Refining a minibinder against a sigma-70 region 4 protein

A tyrosine juts from one helix of this target site, offering its ring beside a strip of valines and alanine bordered by acidic side chains. The target was an RNA polymerase sigma-70 region 4 domain-containing protein from Bacillaceae, and the binder a helical design of 90 residues. All structures, and every gain or loss in binding, were computed and never checked by experiment.

Target: MGAISEKERRLESKYPALDNPAGVRMLLGDYHALKERQYAGDYDAVVILVDLATAIERAGLTDRQREALRLVFEDDLSQVDTADMLGVSKQTVNRLVSVGLAKVARVFESWARQGEGYSLDVNETEGERQNDEIH

Starting binder: SKEEKELIEEIAKAWEIVVVQLRLIRRGKIKDKEEKKKKVKEYIKIIEELIKKAEEEIKKAKDKDSKEVKKLNSQLSILKFLLELLKPLQ

Predicted complex (target, then binder):
């Protein structure tokens, strides 16, 4: 029981289903813990945060969706406080977040289908190049 | 302007290179600690130069609401975020 499992050491293992909104919500819900690790020089945290930032950039978020995600997950505001900040209803914030999470998840899904990112499909790189011996 | 469009493409290309290289580190393809630090320092330098270029182009732009300037502002925000993420690794 004292050994740290590979699953606990890999952020990909902690978030195995980033191709869906629930997985993305889990990742964003850990944003501040990831930032603490990033400040400490943790390469895994930096890489996941860079991939998250890239996915958000490519998700095609509207300005309001982007702002809602920032307020809820980066600024850690409640949906009520976020609604007050945006001048909308709580239900509108919930929809902005839900649609935003779905859009981000689509980027991760695309990457997984291309054999990149967070699919953890062991065939994506091994099926063609078992040995990379280059002089 | 032509300069704005060229910078947008330069930033996009640099970002793709950084993302690919960071994924190689994540997958264990680059394990040497000194090599990882060297690459991160190179990325930080490139990002800092692109931030300065983007700020200059935005500042001198005649039409602050053009599609190109809006894209550069979006890219600038991302570059600053990436810089913050990478600095502790150097």
């Amino acid at each position: 029981m004292g050994a740290i499992s590979e699953k606990e050491r890999r952020l990909e293992s902690k978030y195995p289903a980033l191709d869906n909104p629930a997985g993305v919500r889990m990742l964003l819900g850990d944003y501040h813990a990831l930032k603490e690790r990033q400040y400490a020089g943790d390469y895994d945290a930096v890489v996941i945060l860079v991939d998250l930032a890239t996915a958000i950039e490519r998700a095609g978020l509207t300005d309001r969706q982007r702002e809602a995600l920032r307020l809820v997950f980066e600024d850690d505001l409640s949906q009520v406080d976020t609604a007050d900040m945006l001048g909308v209803s709580k239900q509108t914030v919930n929809r902005l977040v839900s649609v935003g999470l779905a859009k981000v998840a689509r980027v991760f899904e695309s990457w997984a289908r291309q054999g990149e990112g967070y699919s953890l499909d062991v065939n994506e790189t091994e099926g063609e190049r078992q040995n990379d011996e280059i002089h | 302007s032509k300069e704005e469009k060229e910078l947008i493409e330069e930033i996009a290309k640099a970002w793709e290179i950084v993302v690919v290289q960071l994924r190689l580190i994540r997958r264990g393809k680059i394990k040497d600690k000194e090599e990882k630090k060297k690459k991160v320092k190179e990325y930080i330098k490139i990002i800092e130069e692109l931030i300065k270029k983007a700020e200059e182009e935005i500042k001198k732009a005649k039409d602050k609401d053009s599609k190109e300037v809006k894209k550069l502002n979006s890219q600038l925000s991302i570059l600053k975020f990436l810089l913050e993420l990478l600095k502790p690794l150097q």

Initially, binder Ile25, Lys36 and Leu89 surrounded that tyrosine, target Tyr43, while the binder's third helix ran from target Glu57 to Tyr39. Each step mutated the working design, the best binder so far, and was judged against it.

The first step, Glu16 to Leu, Arg26 to Tyr and Lys36 to Gln, scored far below the start. It gave up salt bridges to target Arg58 and Glu12 and altered a neighbor of target Tyr43. No reliable complex emerged to show which mattered.

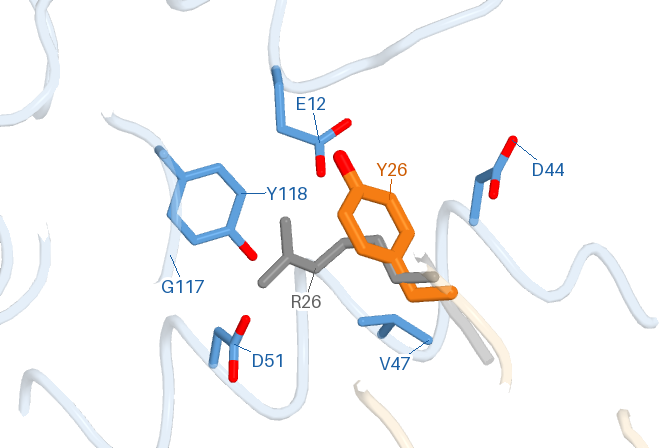
Binder Arg26 (gray) to Tyr (orange), with target residues including Glu12, Val47 and Tyr118 in blue. In every panel, a dashed line is a polar contact in that particular model; the description keeps to bonds found in a majority of the models.

Trp15 to Ile, Val40 to Ile and Glu84 to Lys were computed to be strongly unfavorable, and the binder could not be placed with confidence. Isoleucine cannot keep tryptophan's hydrogen bond to target Thr54, and the new lysine may have repelled target Lys35, the glutamate's former partner.

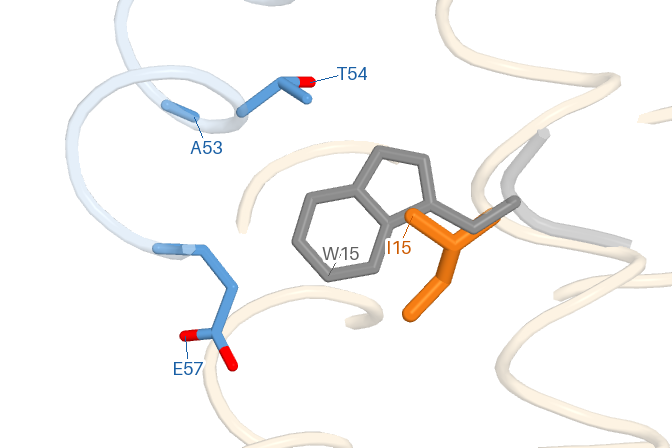
Binder Trp15 to Ile, beside target Ala53, Thr54 and Glu57.

Arg26 to Ala, Ser77 to Thr and Ile78 to Leu scored far above the start and became the working design. The arginine had reached from the first helix to target Glu12, Val47 and Tyr118; alanine instead lay against target Tyr43, joined by binder Leu22 and Val40 as the binder shifted. On the third helix, threonine gained contact with target Glu57, and leucine covered target Ala53, Thr54 and Glu57, where isoleucine had met only the glutamate. Closer packing plausibly outweighed the lost polar links, including binder Glu16's bridge to target Arg58.

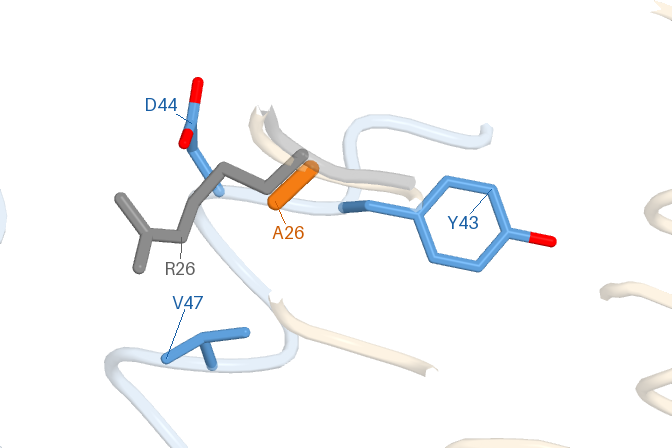
Binder Arg26 to Ala, near target Tyr43, Asp44 and Val47.

With Leu78 to Pro, Leu82 to Phe and Leu89 to Gln, the design was far less likely to bind, by the model. No trustworthy pose resulted, but proline probably disturbed the third helix, and glutamine replaced a nonpolar partner of target Tyr43.

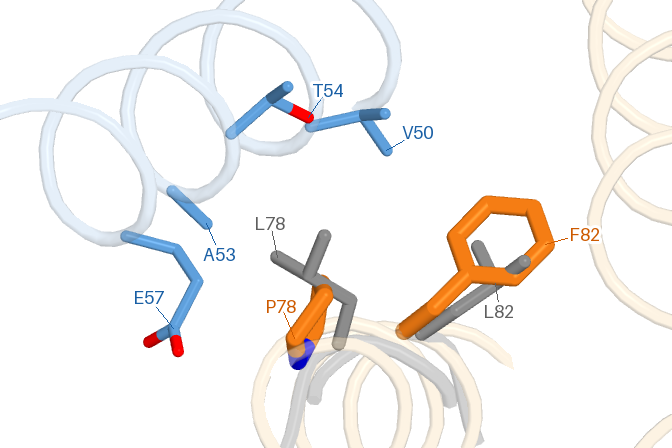
Binder Leu78 to Pro and Leu82 to Phe, with target Val50, Ala53, Thr54 and Glu57.

Ala26 to Ile and Ser74 to Arg scored far below the working design. Isoleucine reached target Val47, but the binder moved and its Leu22 and Val40 left target Tyr43, suggesting crowding. Arginine turned serine's hydrogen bond with target Glu57 into a salt bridge, yet approached the similarly charged target Arg66.

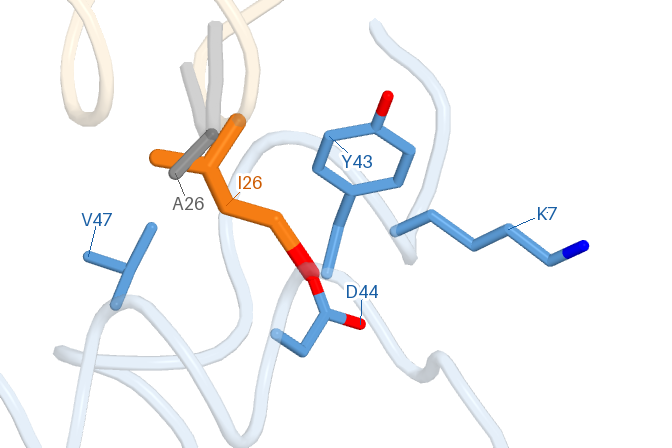
Binder Ala26 to Ile, among target Tyr43, Asp44 and Val47.

Arg27 to Ala, with the binder's own Tyr43 to Phe, was computed to be favorable, and both were carried forward. The arginine's salt bridge to target Glu8 disappeared, and in the shifted pose alanine only grazed target Lys7 and Arg10. Binder position 43 had no lasting target contact before or after, so the contacts leave this gain unexplained.

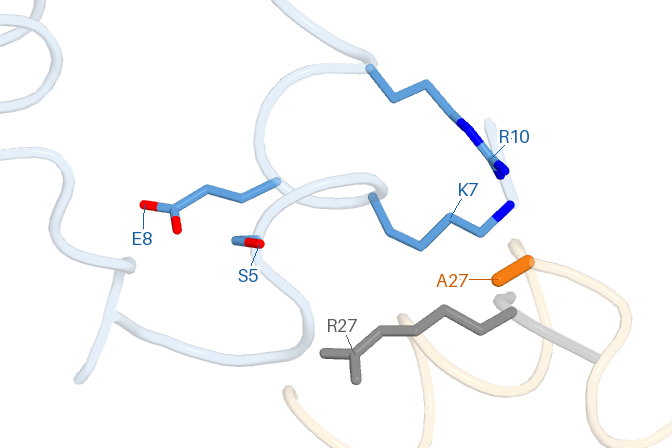
Binder Arg27 to Ala, near target Lys7, Glu8 and Arg10.

Ile11 to Lys, Leu78 to Arg and Leu89 to Ile made binding much less likely, by the model. Arginine paired with target Glu57 but abandoned leucine's packing against target Ala53 and Thr54, apparently a poor trade. Binder position 11 stayed off the interface, and position 89 kept its contact with target Tyr43.

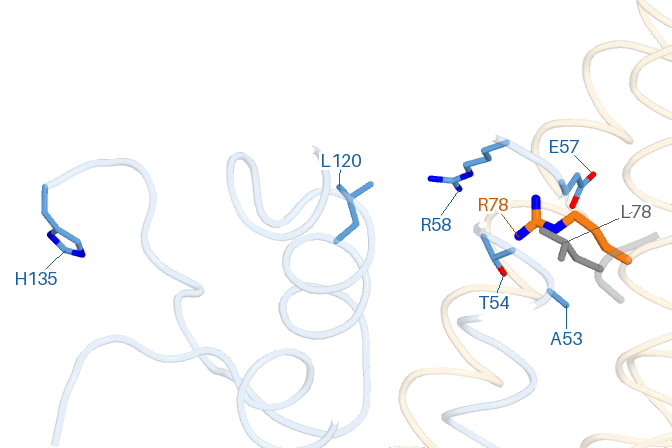
Binder Leu78 to Arg, with target Ala53, Thr54 and Glu57.

Ile11 to Met and Leu78 to Glu scored below the working design. Methionine found no steady partner, while glutamate lost leucine's packing and merely brushed target Glu57, perhaps repelled by it. Binder Ser74 and Thr77 also let go of that residue.

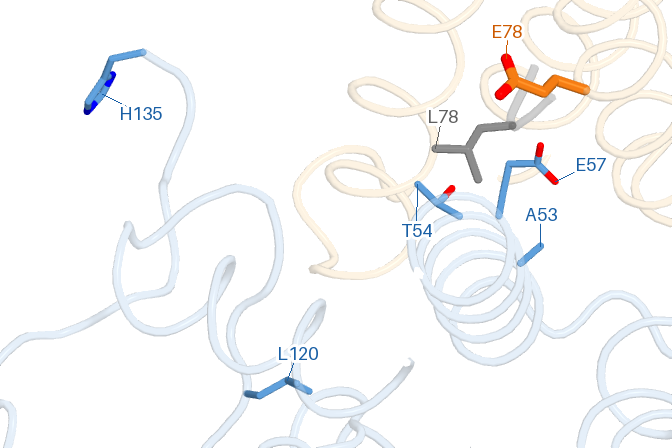
Binder Leu78 to Glu, beside target Ala53, Thr54 and Glu57.

The next step, Ile25 to Ala and Phe81 to Lys, was computed to be unfavorable. Alanine still touched target Tyr43, but where the phenyl ring had spanned target Leu49 and Ala53, lysine kept only Ala53. A charged chain likely suited this nonpolar patch less well.

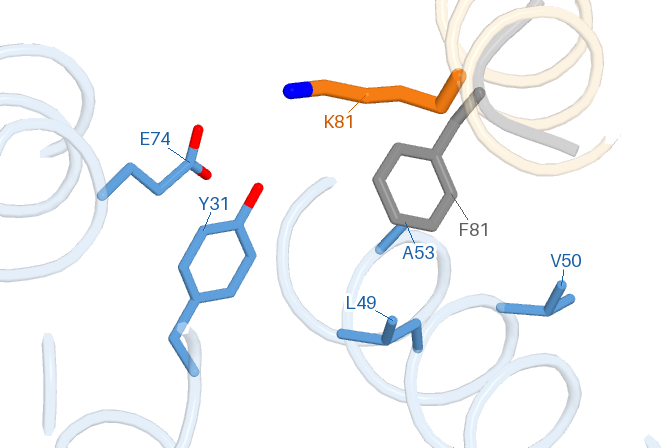
Binder Phe81 to Lys, near target Tyr31, Leu49 and Ala53.

Together, Arg23 to Tyr, Lys36 to Trp and Val40 to Ile scored far below the working design. The new tyrosine preserved packing with target Val47 and Tyr118 but reduced the salt bridge with target Asp51 to a hydrogen bond, a possible cause. Tryptophan settled against target Tyr43, while binder position 40 nearly lost it.

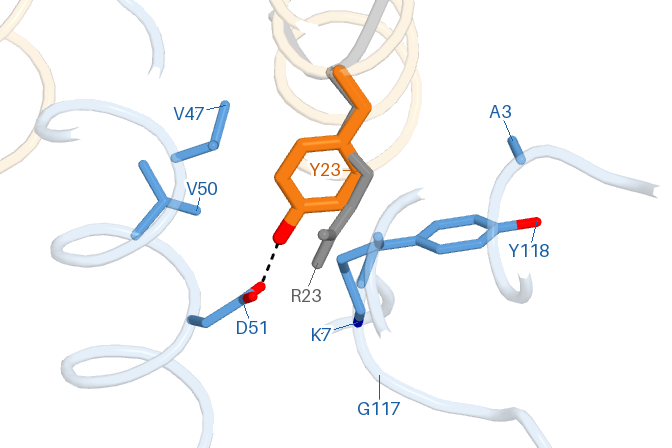
Binder Arg23 to Tyr, among target Val47, Asp51 and Tyr118.

Ile11 to Val and Ala27 to Leu left the design less likely to bind, by the model. Valine just reached target Leu120, and leucine, like alanine, only skimmed target Lys7 and Arg10. Binder Ser74 and Thr77 lost packing against target Glu57, though nothing at the mutated positions explains why.

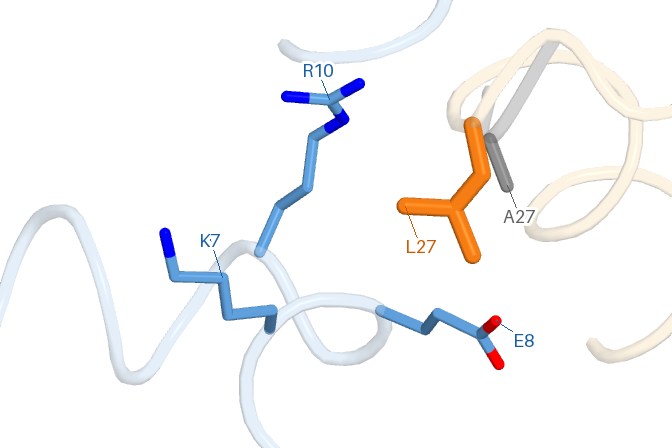
Binder Ala27 to Leu, beside target Lys7, Glu8 and Arg10.

Arg23 to Tyr, Ala26 to Asn and Leu86 to Phe were computed to be very unfavorable. Asparagine hydrogen-bonded to target Asp44 and phenylalanine reached target Val46, but the binder shifted, losing the salt bridge to target Asp51 and alanine's backbone hydrogen bond to target Arg10. The added contacts apparently did not compensate.

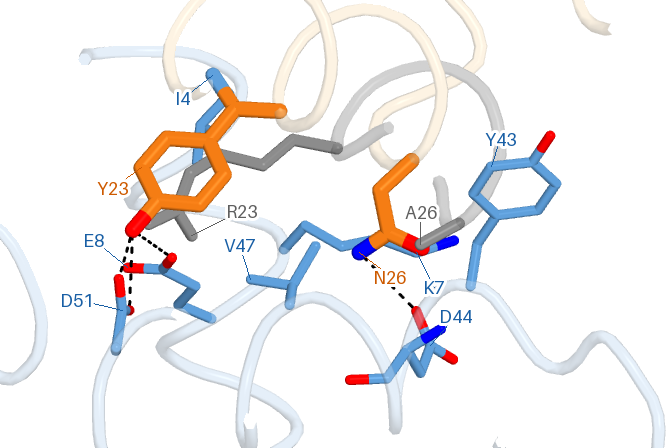
Binder Arg23 to Tyr and Ala26 to Asn, with target Tyr43, Asp44, Val47 and Asp51.

After Trp15 to Leu, Val20 to Ile and Ala26 to Tyr, the binder scored far below the working design and had no dependable pose. Tryptophan had been resting on target Val50 and Leu120, while binder Val20 lacked a steady partner. Leucine may have covered too little, and tyrosine may have overfilled alanine's space.

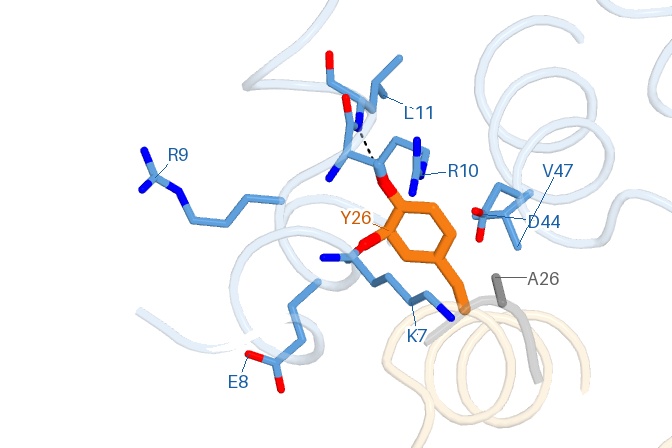
Binder Ala26 to Tyr, near target Arg10, Asp44 and Val47.

Ala26 to Arg, Ala27 to Arg and Leu78 to Ile, all reversions to starting residues, were computed to be unfavorable. Binder Arg26 returned to target Val47 and Tyr118, binder Leu22 left target Tyr43, and isoleucine again reached only target Glu57. Binder Arg27 held nothing steadily. This supports the idea that the packing gained earlier mattered.

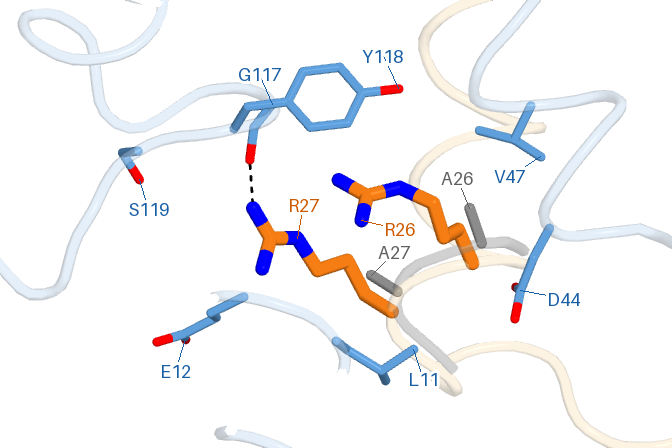
Binder Ala26 to Arg and Ala27 to Arg, with target Glu12, Val47 and Tyr118.

Glu9 to Phe and Leu22 to Tyr made the design far less likely to bind, by the model, and yielded no convincing complex. The glutamate had been outside the interface, whereas the leucine lay against target Tyr43, where a larger, more polar ring may not have fitted.

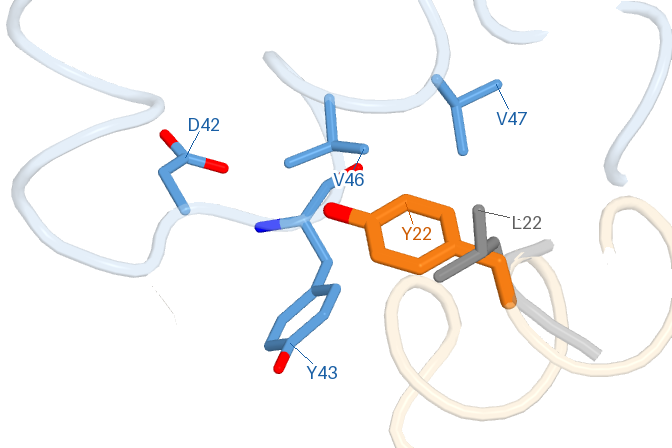
Binder Leu22 to Tyr, beside target Tyr43, Val46 and Val47.

Trp15 to Tyr, Val18 to Ile and Lys29 to Glu scored above the working design and were kept. Tyrosine retained contact with target Leu120 and hydrogen-bonded to target Thr54, while binder Val19 took over target Val50 and binder Glu84 regained its bridge to target Lys35. The other two mutations made no steady target contact, though they may have contributed indirectly.

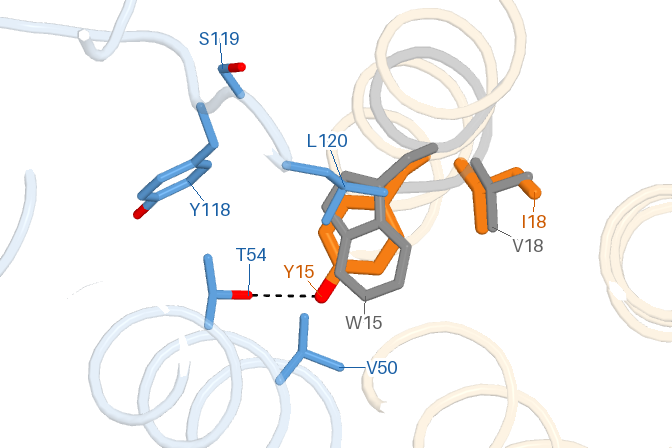
Binder Trp15 to Tyr and Val18 to Ile, near target Val50, Thr54 and Leu120.

That design was the best overall and scored far above the start. It carried Tyr15, Ile18, Ala26, Ala27, Glu29, Phe43, Thr77 and Leu78.

Final binder: SKEEKELIEEIAKAYEIIVVQLRLIAAGEIKDKEEKKKKVKEFIKIIEELIKKAEEEIKKAKDKDSKEVKKLNSQLTLLKFLLELLKPLQ

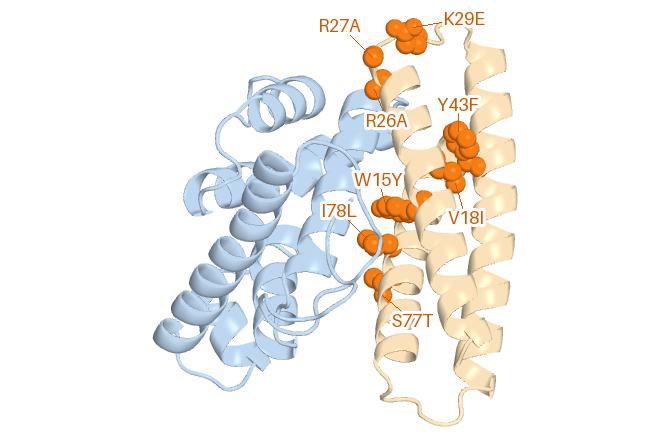
The final complex, with the target pale blue, the binder pale orange and side chains differing from the start as orange spheres.

Because mutations came in groups, individual preferences remain inferences. The predictions favor a nonpolar collar around target Tyr43, built from binder Leu22, Ile25, Val40, Leu89 and a small Ala26. On the binder's first helix they also favor Arg23 paired with target Asp51, and an aromatic residue at 15 able to hydrogen-bond to target Thr54. On its third helix, they favor hydrophobic Leu78, Phe81 and Leu85 along target Thr54, Ala53 and Leu49, small hydroxyl residues at 74 and 77 beside target Glu57, and Glu84 opposite target Lys35. They disfavor extra bulk at binder positions 22, 26 and 27, charge at 78 or 81, proline at 78, and tyrosine in place of Arg23.